User: The target is a DUF2314 domain-containing protein from an unclassified Caudoviricetes virus, possibly just one domain of it.

Target sequence: MLRQKISFINGEEMNRLHPATFEIPSENFRRNVPDGAYVKVGLKKEGEMSERFWAKVTKSRVVDGNIRYEAEVSNDLVFYNYKFGDKIGFGPENVLGYTEN

Starting minibinder: MEKVDRETAAELILALLKEDAKKQPEEPYFDFLPAIAAILMGVDPEELDELYEDIAPYLTPIQQRFVREVIEVAKRKAGDPGFVERLFNPLR

In silico complex, binder last:
């Protein structure tokens, strides 16, 4: 049995399961997030409330053929112990939204 | 940060949860979490349980759990004067 862990919401999975209601940015956008862009991501933990929040992408790279983003948390979180400026990493599958300003 | 009376907080929270639920009622996004937390931090901690009882009849089970969890955080953060500021700007 898998141990409980904090992980990022997989928006590609959620969109596949709920295509009419769970919307995510296009695959092209999610794979080409520019440095400095703000994207919405979400944390989840089995049995706990999820939390969606903004992160500023600071770097992208390709690891074993997969795109990986490095980002900084844009505000302290309520349910999870992440704070403004904390560094996080995620992939295009985790990008749930973007800001248009 | 200003105090928020219980009745005003209840009205604001219900409105925010209603807007939030429009996208996915079964698994709401709760995109207004920072705003709701800030509102609850403005309510006297002694009134938070009564506030919950005032609004709970209008909430789905997942929304009820959400509000209870944020209330728990608000009670625990009552001694941290900077907490709301670090959530960035709440309600407009």

Where is the site?

Expert: The binder covers the target's loops around Met49 and Val78–Phe79, plus the strand bearing Glu51 and Arg52. All structures and outcomes here are computed predictions about the interface, not measurements.

User: What happens with the binder changes p.Arg86Tyr in helix 5 and p.Phe88Asn in the following loop?

Expert: The modelled interface deteriorates sharply, leaving no reliable placement. Arg86 originally forms a salt bridge and backbone hydrogen bond with the target's Asp76, while Phe88 only grazes the target. Losing the charge pair may matter, though the changes are not separated.

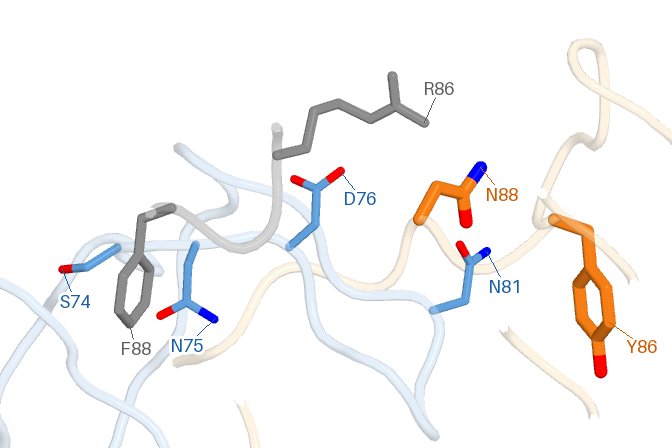
p.Arg86Tyr and p.Phe88Asn overlaid on the earlier pose near target Ser74, Asn75 and Asp76, with old side chains gray, new ones orange and target residues blue. The close-ups each come from a single predicted structure, whose polar contacts are dashed; the discussion ignores those that don't recur across predictions.

User: And p.Leu33Phe in helix 2 with p.Glu69Arg in helix 4?

Expert: This is predicted to destabilize the complex. Phe33 keeps the target's Val78 and Phe79 but loses Glu51, and Arg69 keeps Phe79 but loses Met49. The binder shifts, perhaps to accommodate the larger side chains.

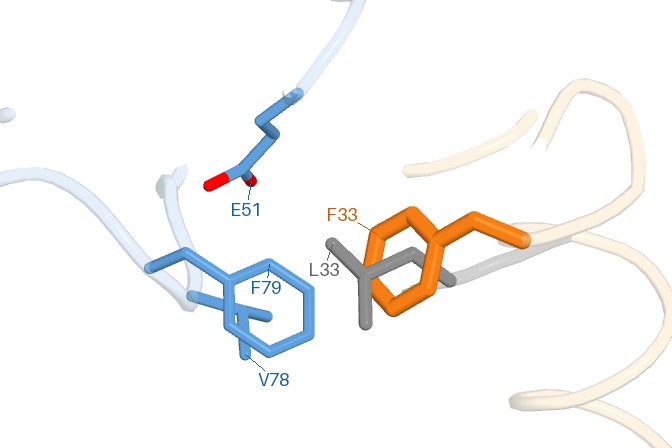
p.Leu33Phe beside target Glu51, Val78 and Phe79.

User: What about the loop changes p.Pro28Tyr and p.Asn89Leu?

Expert: The modelled interface improves, making this the running best. Neither original residue has a steady contact. Now Tyr28 lies against the target's Met49, and Leu89 against its Tyr38 and Trp54, both plausibly burying exposed nonpolar surface.

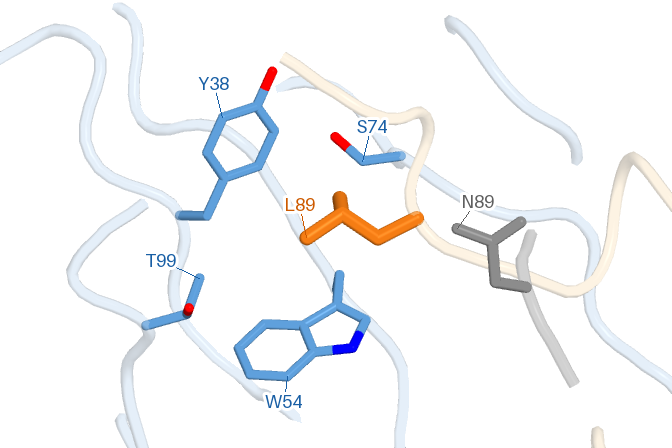
p.Asn89Leu near target Tyr38 and Trp54, with the old binder overlaid on the new pose.

User: Building on that, p.Tyr29Phe in a loop and p.Phe83Trp in helix 5?

Expert: The modelled interface deteriorates. Phe29 retains tyrosine's packing, including on the target's Phe22 and Arg52, and Trp83 settles against its Asp76 and Val78. However, binder Leu89 leaves the target's Tyr38 and Trp54, and binder Pro90 takes over, possibly a poorer fit.

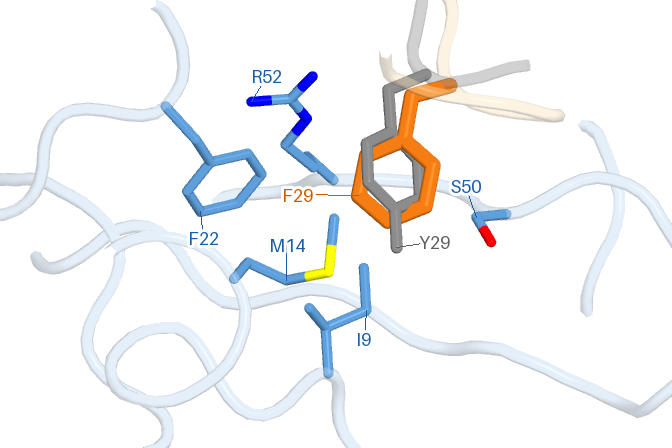
p.Tyr29Phe among target Ile9, Phe22, Ser50 and Arg52.

User: How do p.Phe66Val and p.Glu69Asn, both in helix 4, fare?

Expert: They are predicted to destabilize the complex greatly. Phe66 spans the target's Met49 and Phe79, whereas the smaller valine reaches only Met49, probably leaving a gap. Asn69 still touches Phe79, but binder Arg65 loses its salt bridge to the target's Glu48.

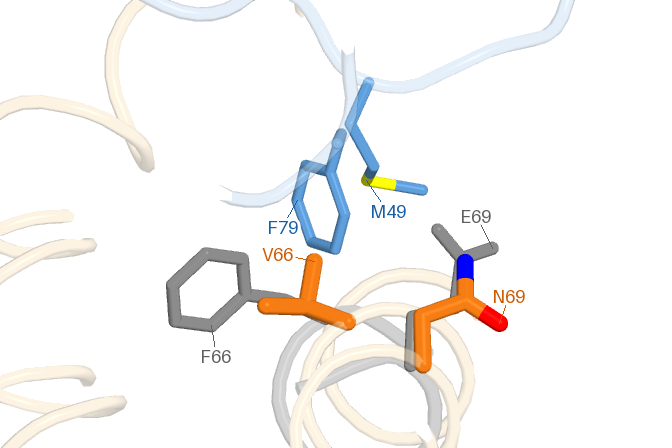
p.Phe66Val and p.Glu69Asn beside target Met49 and Phe79.

User: Suppose the binder takes p.Phe30Tyr and p.Leu33Tyr?

Expert: The modelled interface deteriorates severely, and no dependable pose emerges. In the running best, loop residue Phe30 rests on the target's Met49, and Leu33 on its Glu51, Val78 and Phe79. Extra bulk and hydroxyls may suit this largely nonpolar patch poorly.

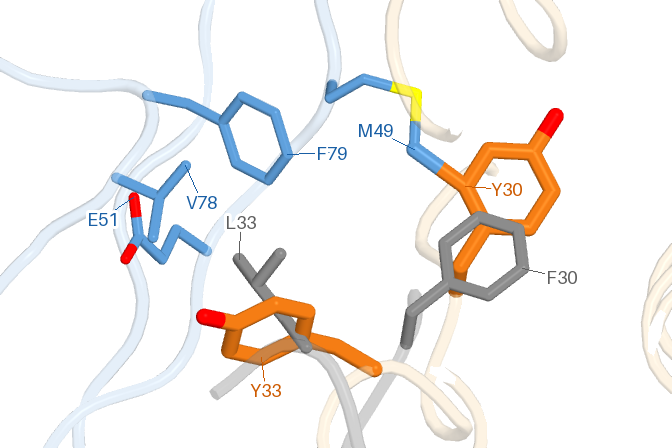
p.Leu33Tyr and p.Phe30Tyr with target Met49, Glu51, Val78 and Phe79.

User: What of p.Arg65Tyr with p.Glu69Leu, in helix 4?

Expert: A large destabilization is predicted, with the binder's position uncertain. Arg65 hydrogen-bonds to the target's Gly47 backbone and pairs with its Glu48, a charge pairing tyrosine cannot supply. Leu69 removes a like charge near Glu48, but its own effect is unresolved.

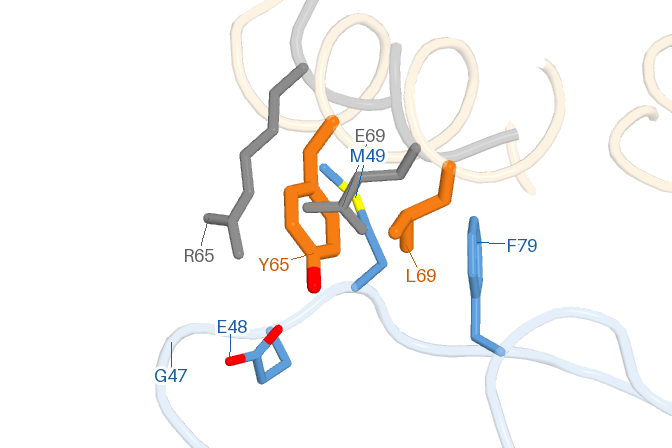
p.Arg65Tyr and p.Glu69Leu overlaid on the earlier pose by target Gly47, Glu48, Met49 and Phe79.

User: And p.Pro25Asp in a loop with p.Lys77Arg in helix 4?

Expert: These are predicted to stabilize the complex, and both join the running best. Asp25 gives up proline's packing on the target's His18 and Phe22 and just brushes its Arg52. Arg77 has no steady partner, so losing Lys77's proximity to the target's Lys83 may ease repulsion. The contacts explain little else.

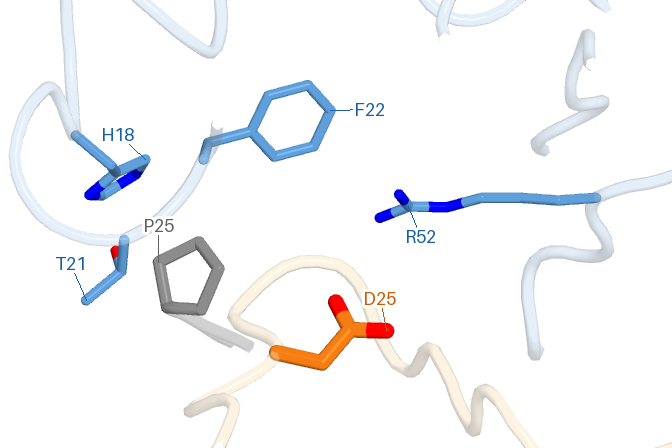
p.Pro25Asp near target His18, Thr21, Phe22 and Arg52.

User: What do the loop changes p.Glu27Val and p.Leu91Val do?

Expert: The modelled interface deteriorates. Neither position steadily touches the target before or after, and binder Asp25 even gains a hydrogen bond to the target's His18, so the contacts offer no explanation.

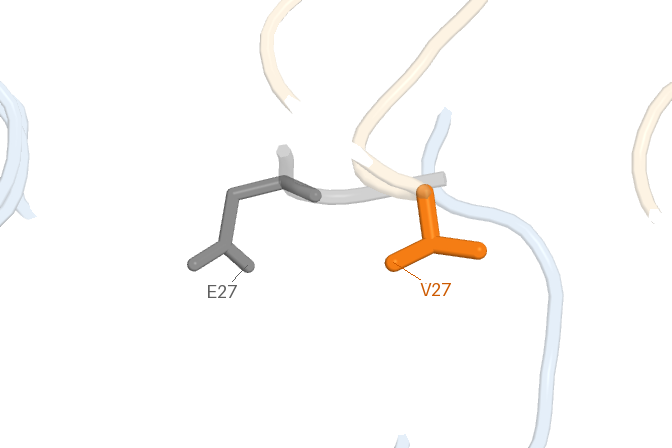
p.Glu27Val, with the old binder overlaid on the new pose and no target residue close enough to draw.

User: How about p.Glu26Arg and p.Leu89Pro, also in loops?

Expert: The pair is predicted to destabilize the complex. Position 26 stays free of steady contacts. Pro89 keeps the target's Trp54 but trades Tyr38 for Ser74, and binder Leu91 moves onto Tyr38. A short, rigid proline may cover the aromatic pair less well.

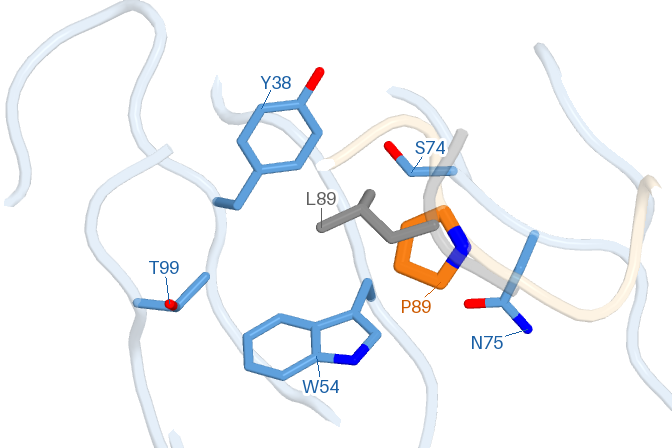
p.Leu89Pro near target Tyr38, Trp54 and Ser74.

User: And p.Phe66Arg with p.Leu89Arg?

Expert: Here the modelled interface deteriorates markedly. Arg66 keeps the target's Met49 but loses Phe79, as valine does. Arg89 leaves the target's Tyr38 and only skims Trp54. Both spots probably prefer nonpolar packing to charge.

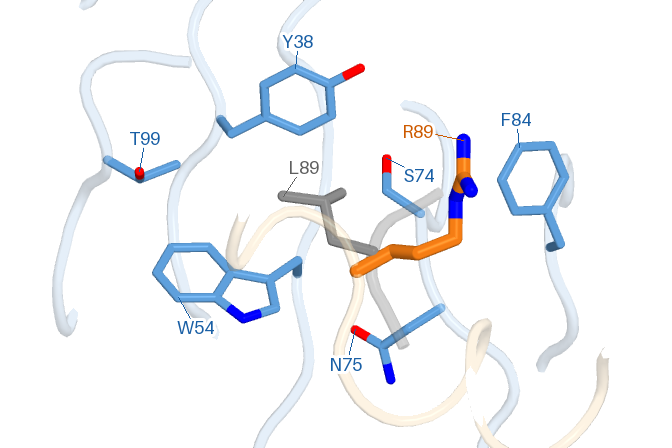
p.Leu89Arg near target Tyr38, Trp54, Ser74 and Asn75.

User: What follows from p.Glu27Pro in a loop and p.Pro34His in helix 2?

Expert: The modelled interface improves, and this design becomes the running best. Where Pro34 has no steady contact, His34 hydrogen-bonds to the target's Glu51 and leans on its Asn75, a sensible match for polar neighbours. Position 27 stays off the target, though proline might help by stiffening the loop.

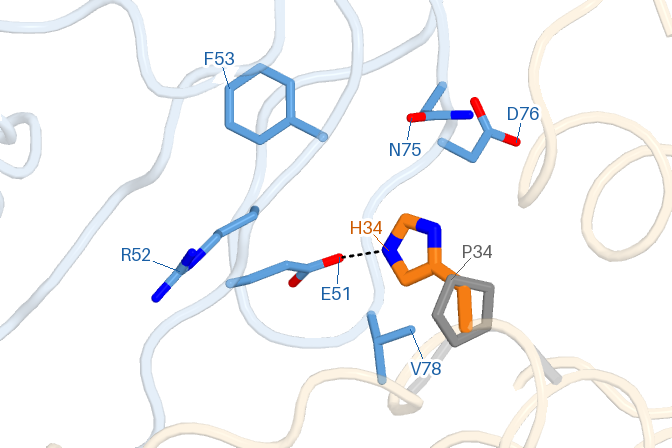
p.Pro34His beside target Glu51 and Asn75.

User: Then p.Pro45Leu in helix 3 and p.Arg92Pro at the C-terminus?

Expert: The modelled interface is essentially unchanged, and the running best stays. Neither position engages the target with either residue.

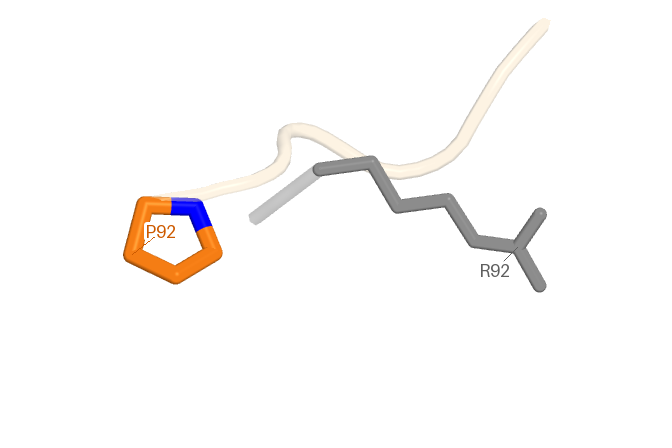
p.Arg92Pro, with the old binder overlaid on the new pose and no target residue near enough to show.

User: What about p.Tyr29Thr with p.Glu69Leu?

Expert: This is predicted to destabilize the complex heavily, with no trustworthy arrangement. Tyr29 packs against and hydrogen-bonds to the target's Arg52, which threonine may be too short to reach. Leucine also replaces Glu69 against the target's Phe79, so either change could be responsible.

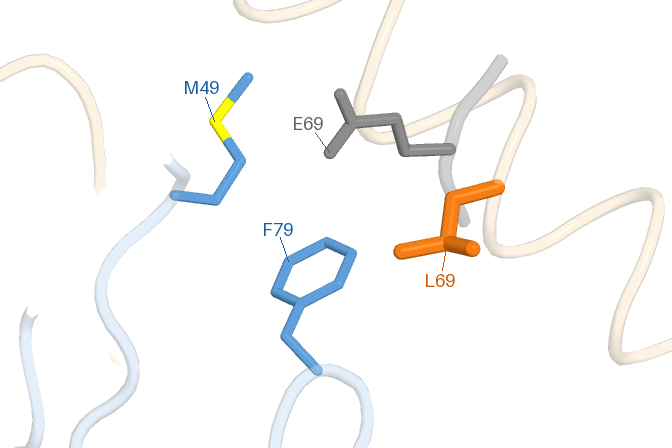
p.Glu69Leu overlaid on the earlier pose near target Met49 and Phe79.

User: And p.Tyr28Phe with p.Phe83Ile?

Expert: The modelled interface deteriorates. Phe28 preserves the packing along the target's Gly47–Met49 but loses a hydrogen bond from its backbone to the target's Ser50. Ile83 keeps the target's Asp76 but loses Val78, possibly for want of a broad ring.

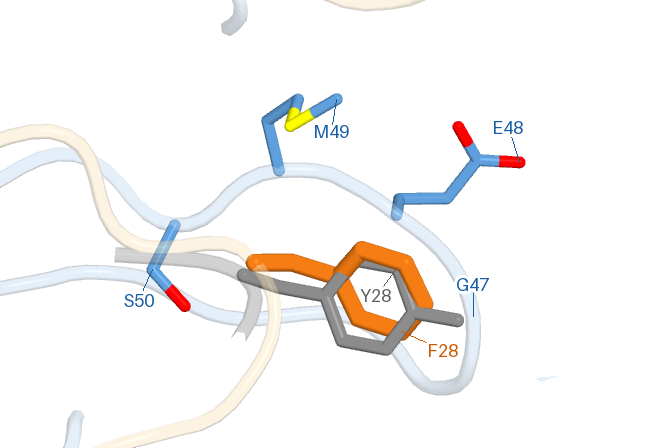
p.Tyr28Phe along target Gly47, Glu48, Met49 and Ser50.

User: How do the loop changes p.Phe30Leu and p.Leu91Ile turn out?

Expert: Strong destabilization of the complex is predicted. Leu30 loses phenylalanine's contact with the target's Met49, and neighbouring Tyr29 slips off the target's Arg52. Position 91 loses only a glancing touch on the target's Asn101, making the missing ring the likelier cause.

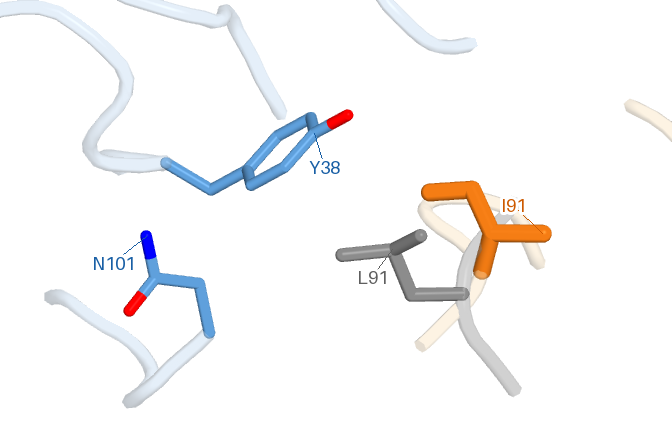
p.Leu91Ile near target Tyr38 and Asn101.

User: Which design is best overall?

Expert: The one carrying p.Pro25Asp, p.Glu27Pro, p.Pro28Tyr, p.Pro34His, p.Lys77Arg and p.Asn89Leu. Its modelled interface is confident and greatly improved over the start. In it, Asp25 hydrogen-bonds to the target's Thr21, and Arg77 forms a salt bridge with the target's Asp76.

Final sequence: MEKVDRETAAELILALLKEDAKKQDEPYYFDFLHAIAAILMGVDPEELDELYEDIAPYLTPIQQRFVREVIEVAKRRAGDPGFVERLFLPLR

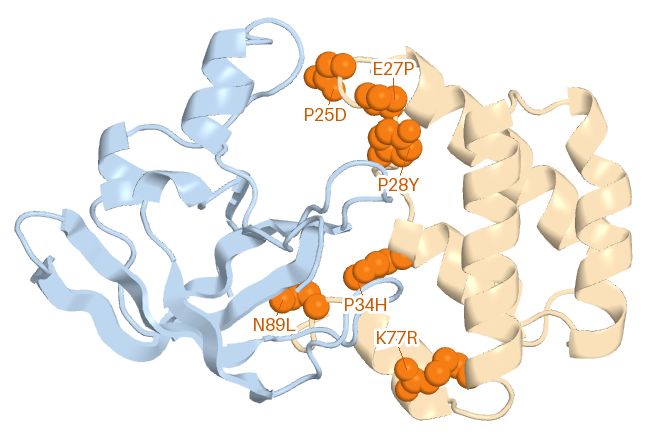
The final complex, with the target pale blue, the binder pale orange and side chains that differ from the start as orange spheres.

User: So what does this target want from a binder?

Expert: The predictions favor a nonpolar centre with polar partners around it, although paired changes leave individual contributions uncertain. The binder's Tyr28, Phe30 and Phe66 surround the target's Met49, while its Leu33, Phe66 and Phe83 cover Val78 and Phe79. Binder Leu89 adds packing on the target's Tyr38 and Trp54.

Around that centre, the predictions favor arginines at binder positions 65 and 86 for the target's Glu48 and Asp76, histidine at 34 for its Glu51, and tyrosine at 29 for its Arg52. They disfavor designs that shrink the rings at binder positions 29, 30, 66 or 83, enlarge Leu33, put charge at 66 or 89, or replace Arg65, Glu69 or Arg86.